Editing a nanobody against HMF1

Our target is protein HMF1, from leotiomyceta: MSATPVFTKNAAPPAGPYSQAIKTPTTIYCSGQIPCDAEGNLVEGTIQEKTAACIANLKAVLEEAGSGIEKVVKVNAFLTDMANFAAMNEEYAKWFVHKPARSCVAVKQLPKGVDVEIECIALP

Our starting binder is this nanobody: QVQLVESGGGSVQAGGSLRLSCVASGDAFLYYAMGWFRQAPGKEREGVAALNRSTGETYYADSVKGRFTVSLDNAKNTVYLQMNSLKPEDTALYYCAAGFFLRGRTITKFRVNYWGQGTQVTVSA

Predicted starting complex, target first:
């Protein structure tokens, strides 16, 4: 039974002591992604644009792991203000058409002062 | 998956016009920045023109302002680059691109997630 770190230059490099994802024979565990480019520079715009950027980063990591958005089974969505919930959902629904399980919560702060972060768990 | 397929390149004399097309398929329309880069021989790839799909705002390199127009046809999933008053220095391989904008209101803030294969534009003196 093995657990292999996943890394792609097509998503932001880890900004701390974690991997972009850990792949096991049954499950891929992806770290949370904030709305940034592959160099870690923040995307500006609406909550919808930021949500899209988070998910695009997860997609890049999943593709490197041999998986894809369509194989995601669990999502954790983190906001700093639940007033953004409907706008986040509007964009989220375009990507997660298969409706994986989800928790969504508001937190006090997120890294780099962003207002949305998304993590996921997927099948290989 | 995102696929971007360019067409419309070719050879033209200085002062002429060309229109490039980029047919986007798959999840390409989930990306809010769409536009065009170019790479001339011996030079680095540079942003040419882009638009934000959410706001309709457009951005251009200084060297092409007033001559090039980027536009989007949602019904055909196609991004266009109308190139007028072409100059020999516009000779390059032109790439369609999709991604996101960083903070700022310039073409240099377009960060690319996916590239097309490119279409050649050659402008003779």
């Amino acid at each position: 039974m093995s657990a292999t770190p996943v890394f792609t230059k097509n998503a932001a490099p880890p900004a701390g002591p974690y991997s972009q994802a850990i792949k096991t024979p049954t499950t891929i565990y992806c770290s949370g992604q904030i709305p940034c480019d592959a160099e870690g520079n923040l995307v500006e715009g609406t909550i919808q644009e930021k949500t899209a950027a988070c998910i695009a980063n997860l997609k890049a990591v999943l593709e490197e792991a041999g998986s894809g958005i369509e194989k995601v089974v669990k999502v954790n969505a983190f906001l700093t203000d639940m007033a953004n919930f409907a706008a986040m959902n509007e964009e989220y629904a375009k990507w997660f058409v298969h409706k994986p399980a989800r928790s969504c919560v508001a937190v006090k702060q997120l890294p780099k002062g962003v207002d949305v972060e998304i993590e996921c768990i997927a099948l290989p | 998956q995102v696929q971007l397929v360019e067409s419309g390149g070719g050879s033209v004399q200085a002062g002429g016009s060309l229109r490039l097309s980029c047919v986007a398929s798959g999840d390409a329309f989930l990306y809010y920045a769409m536009g065009w880069f170019r790479q001339a021989p011996g030079k680095e790839r540079e942003g040419v023109a882009a638009l934000n799909r959410s706001t309709g705002e457009t951005y251009y390199a200084d060297s092409v302002k007033g001559r090039f127009t980027v536009s989007l046809d949602n019904a055909k999933n196609t991004v266009y680059l109308q190139m007028n008053s072409l100059k020999p220095e516009d000779t390059a391989l032109y790439y369609c691109a999709a991604g996101f904008f960083l903070r700022g209101r310039t073409i240099t803030k377009f960060r690319v997630n996916y590239w097309g294969q490119g279409t050649q534009v050659t402008v003779s003196a």

The site spans target helices carrying E49, A52, A53, A56, N57, K59, E63, E91, K94 and W95, and loops carrying D37 and N41 through G45. Numbering runs sequentially along each chain, without an antibody scheme. The structures are models, so every effect on binding you hear about is a prediction. We compare each design with the best so far, called the reference.

1. L30->K with R111->L likely disfavors complex formation, strongly. In the reference, L30 in CDR1 rests on target K94 and W95, while R111 in CDR3 forms a salt bridge with target D37. The variant has no reliable pose. Losing that bridge may matter, but we cannot separate the edits.

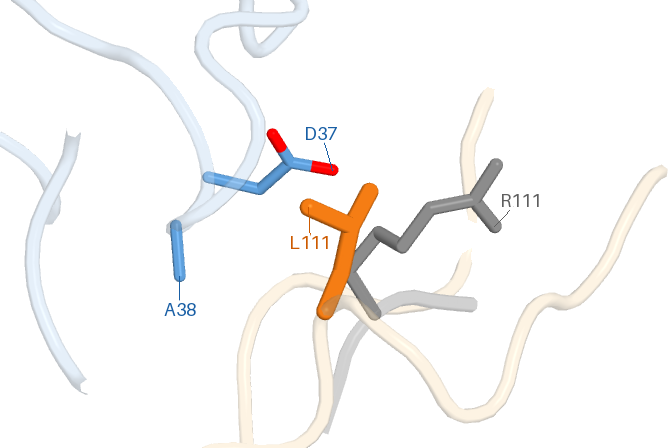
R111->L near target D37 and A38, overlaid on the earlier pose, with the old side chain gray, the new one orange and target residues blue. Dashes in these pictures mark polar contacts in a single prediction; the discussion ignores those that don't recur across predictions.

2. N52->R with R105->G renders the binder more potent in prediction, and becomes the reference. In CDR2, N52 hydrogen-bonds to target E49; arginine makes that a salt bridge and also reaches the backbone of target E44. Binder S54 gains a hydrogen bond to E49, while binder G104 loses its bond to E44. Position 105 makes no lasting contact either way, so charge pairing is the plausible explanation.

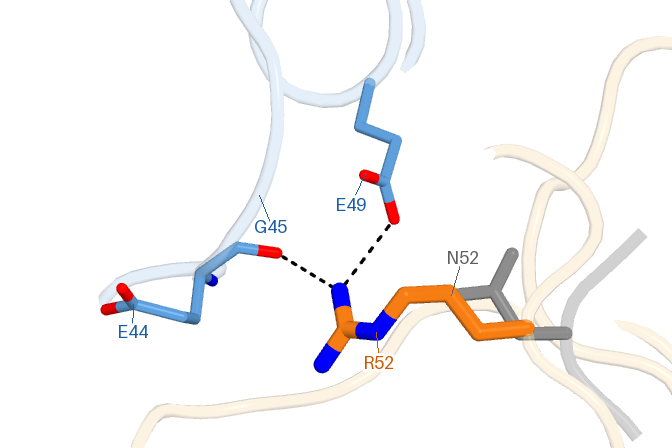
N52->R beside target E44, G45 and E49.

3. Against the reference, Y32->R with F100->G comes out far worse in prediction. Binder Y32 lies against target E49, A52 and E91, hydrogen-bonding to E91, and binder F100 covers target V43, A52, A53 and A56. Without these rings, no dependable pose emerges. Glycine presumably leaves that hydrophobic patch bare.

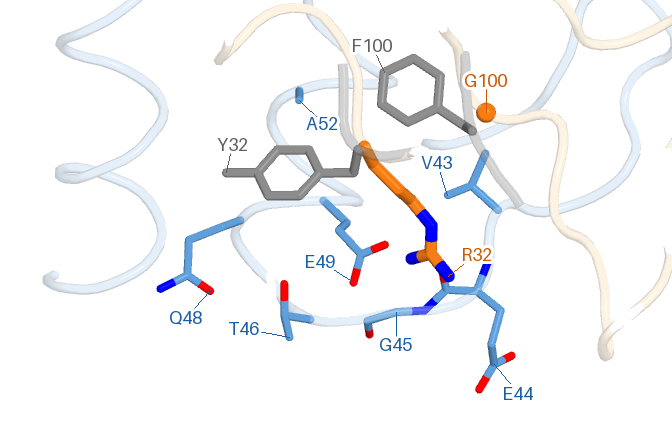
Y32->R and F100->G overlaid on the earlier pose, near target V43, E49 and A52.

4. Y32->W with R52->K likely disfavors complex formation. Tryptophan keeps the hydrogen bond to target E91 but trades target A52 for Q48. Lysine only grazes target E44, G45 and E49, losing arginine's salt bridge and backbone bond, although binder G104 regains its bond to E44. Positive charge alone may be insufficient, though the bulkier ring could share the blame.

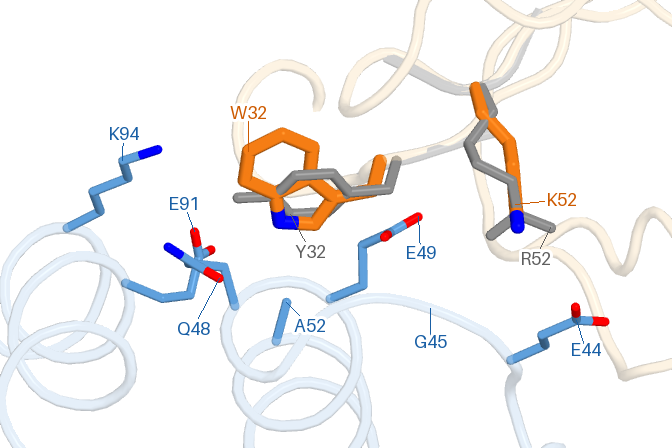
Y32->W and R52->K among target E44, Q48, E49 and E91.

5. L30->N with Y31->H renders the binder much less potent in the model. Asparagine still touches target W95 but lets go of K94, and histidine merely brushes target A56 and W95, where tyrosine sat snugly. A new salt bridge from binder D27 to target K59 does not compensate. These more polar residues probably cover the surface poorly.

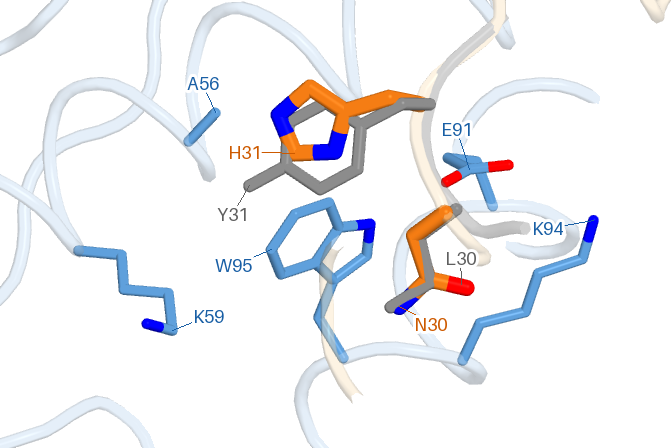
L30->N and Y31->H facing target A56, K94 and W95.

6. For L30->D with F100->D, the prediction is far worse than the reference, with no trustworthy pose. Leucine lay on target K94 and W95, and phenylalanine on the valine and alanines. Burying carboxylates against such largely nonpolar surfaces should be costly.

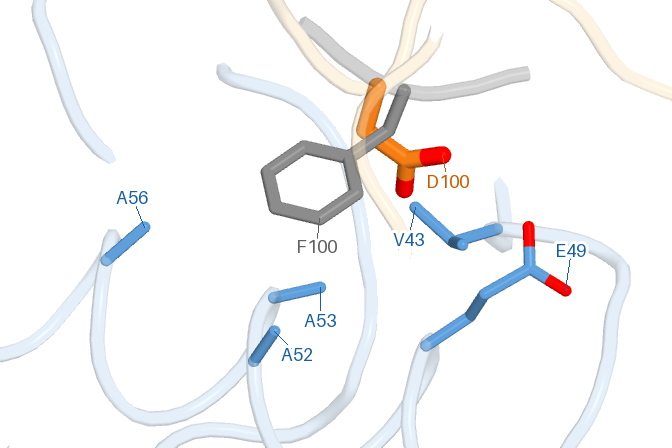
F100->D overlaid on the earlier pose, near target V43, A52, A53 and A56.

7. R111->L with N113->F likely favors complex formation, and gives us a new reference. Leucine stays against target D37 without the salt bridge. In CDR3, N113 had no stable contact, whereas phenylalanine settles on target A56 and N57. Binder Y32 gains a hydrogen bond to target K94, binder R103 shifts from target E44 to a backbone bond with L42, and binder S54 loosens from target E49. The added ring may outweigh the lost bridge, which evidently is dispensable here.

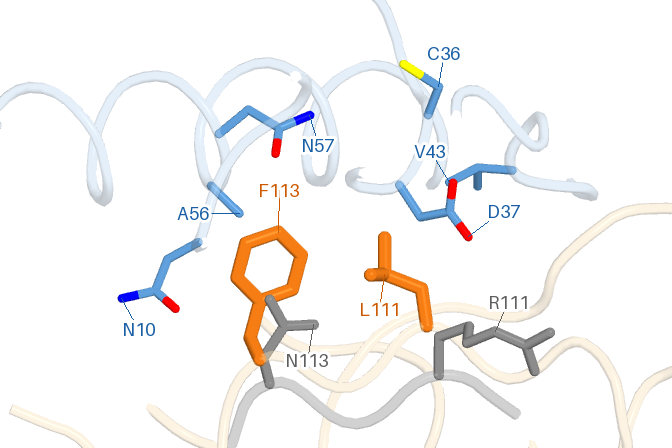
R111->L and N113->F beside target D37, A56 and N57.

8. L30->V with F113->Q renders the binder far less potent, by prediction, and leaves its pose uncertain. Valine has less reach than leucine toward target K94 and W95, and glutamine removes the ring from target A56 and N57. Either loss could be responsible.

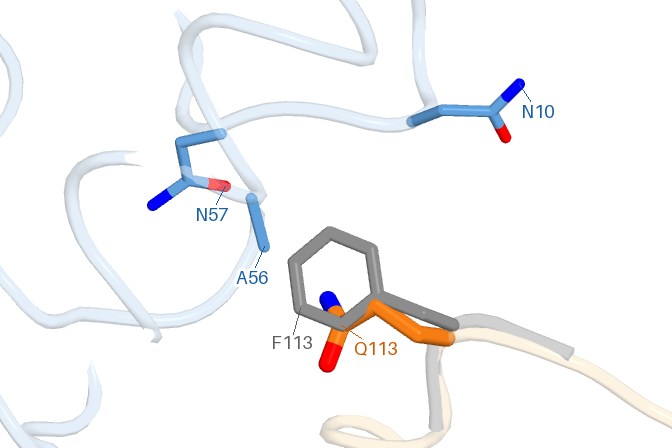
F113->Q overlaid on the earlier pose, near target N10, A56 and N57.

9. Compared with the reference, R52->Q with S54->G is computed to be far worse, and no convincing pose appears. Binder S54 was scarcely touching target E49, while R52 held a salt bridge to it. Losing that charge pair is the likelier cause, though glycine may also loosen CDR2.

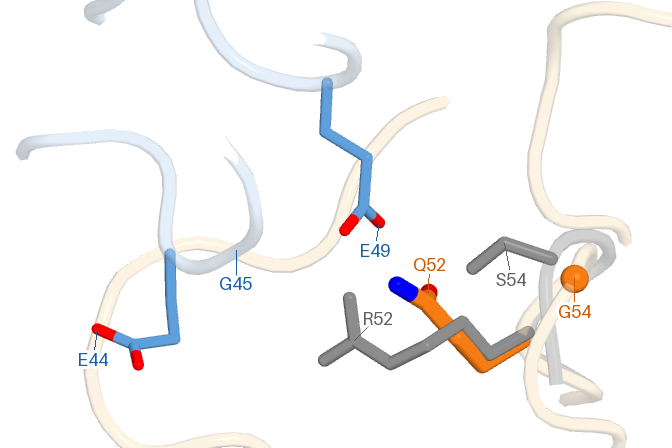
R52->Q and S54->G overlaid on the earlier pose, near target E44, G45 and E49.

10. L30->K with F110->I likely favors complex formation, and becomes the reference. Like leucine, lysine lies along target K94 and W95, but it adds a hydrogen bond to the K94 backbone. Position 110 has no persistent contact before or after. Binder R52 and S54 recover their hydrogen bonds to target E44 and E49, while binder Y32 loses its bond to K94. Notice that both L30->K and R111->L were in design 1, so their value apparently depends on the surrounding sequence.

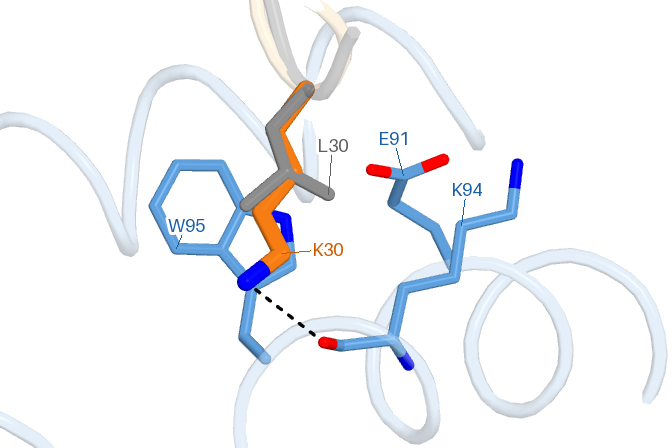
L30->K beside target E91, K94 and W95.

11. T55->D with F101->L renders the binder less potent in prediction. Leucine preserves the backbone hydrogen bond between position 101 and target E44, and position 55 stays out of steady contact. Binder Q1 and Y32 gain hydrogen bonds to target E63 and K94, but R52 loses its links to both E44 and E49. Perhaps the nearby aspartate draws that arginine away.

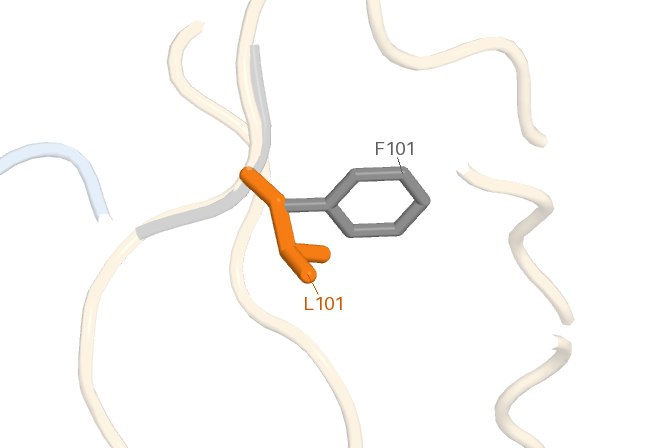
F101->L, with no target residue close enough to be drawn.

12. L111->N with F113->Q comes out far below the reference in predicted binding. Leucine was resting on target D37, and phenylalanine on target A56 and N57; with amides in their places, the pose is unresolved. F113->Q is shared with design 8, which suggests, without proving, that the ring matters.

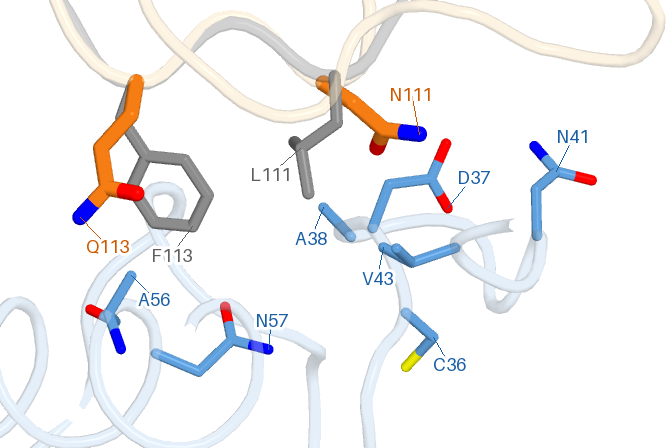
L111->N and F113->Q overlaid on the earlier pose, near target D37, A56 and N57.

13. S54->T with R103->K likely leaves complex formation about unchanged, so the reference stays. Threonine keeps the hydrogen bond to target E49 and adds some packing, and binder Y32 again reaches target K94. Lysine, like arginine, leans on target L42 and bonds to it backbone to backbone. Both swaps conserve the chemistry, which probably explains the tie.

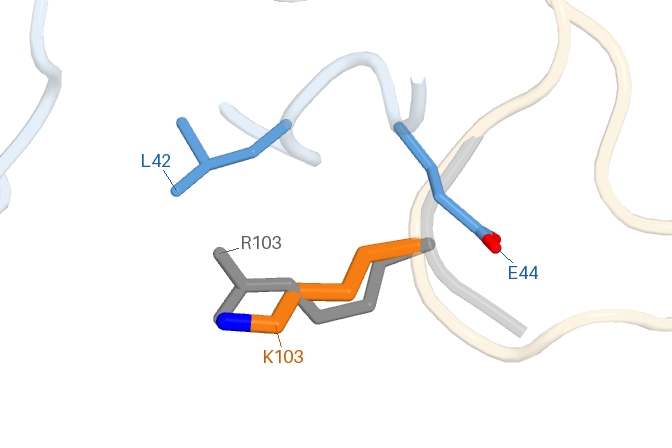
R103->K beside target L42 and E44.

14. A33->V with F101->L renders the binder neither more nor less potent in the model, and is not kept. Position 33 has no steady contact either way, and leucine again preserves the backbone bond to target E44. Binder R52 loses its bond to E44 but retains the salt bridge to E49. That points toward T55->D as the trouble in design 11.

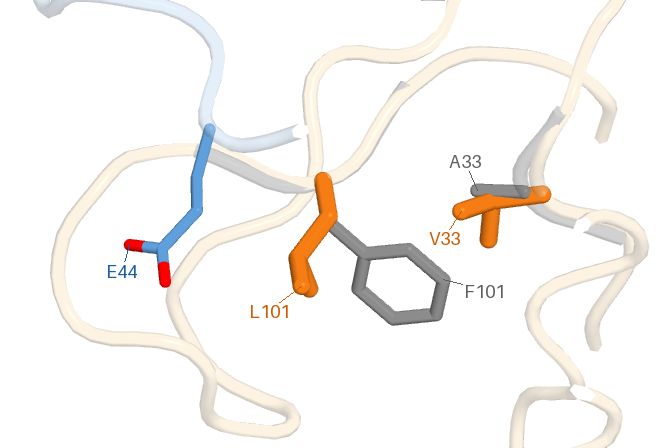
F101->L and A33->V, with target E44.

15. Against the reference, L102->M with Y114->R is predicted to be far worse. Methionine keeps leucine's contacts with target D37, N41 and V43 and adds L42. Tyrosine's hydrogen bond to target K59, however, gives way to a positive charge close to that lysine. Binder Y31 also comes off target A56 and W95, although binder F29 and Y32 pick up target K94. Repulsion is the natural suspect.

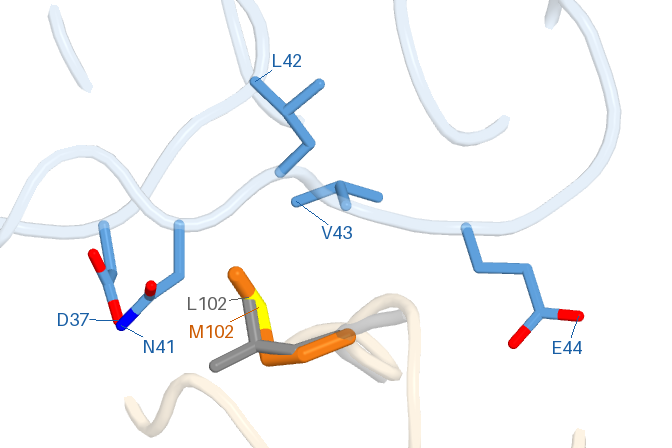
L102->M beside target D37, N41, L42 and V43.

The best overall is design 10, carrying L30->K, N52->R, R105->G, F110->I, R111->L and N113->F. It has a confidently modeled interface and is predicted to bind far better than the start.

Here is its sequence: QVQLVESGGGSVQAGGSLRLSCVASGDAFKYYAMGWFRQAPGKEREGVAALRRSTGETYYADSVKGRFTVSLDNAKNTVYLQMNSLKPEDTALYYCAAGFFLRGGTITKILVFYWGQGTQVTVSA

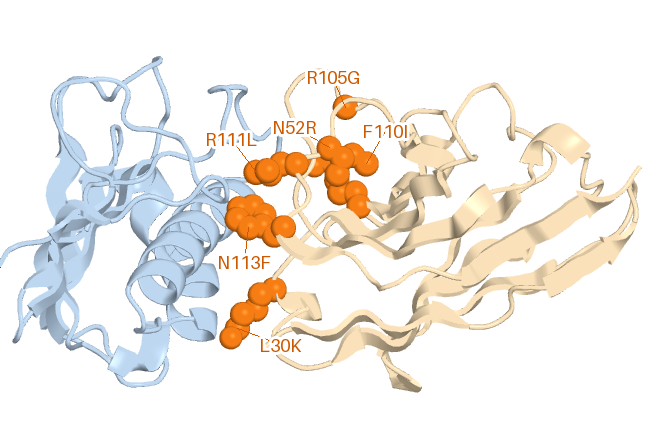
The final complex, with the target pale blue, the binder pale orange and side chains that differ from the start as orange spheres.

So what does this target want? Remembering that the edits came in pairs, the predictions favor aromatic cover on its helices: binder F100 over V43 and the alanines, F113 on A56 and N57, Y31 on A56 and W95, and Y32 by E91. They favor arginine at binder position 52 for target E49, a hydroxyl at 54, and lysine at 30, long enough to lie along target W95 and bond to the K94 backbone.

Along the target's loop, binder leucines 102 and 111 supply packing, while positions 101 and 103 bond through their backbones and appear to tolerate similar side chains. The predictions argue against short replacements at binder position 30, small or polar ones for the aromatic rings, an acid near binder R52, and a positive charge at 114, where tyrosine suits target K59.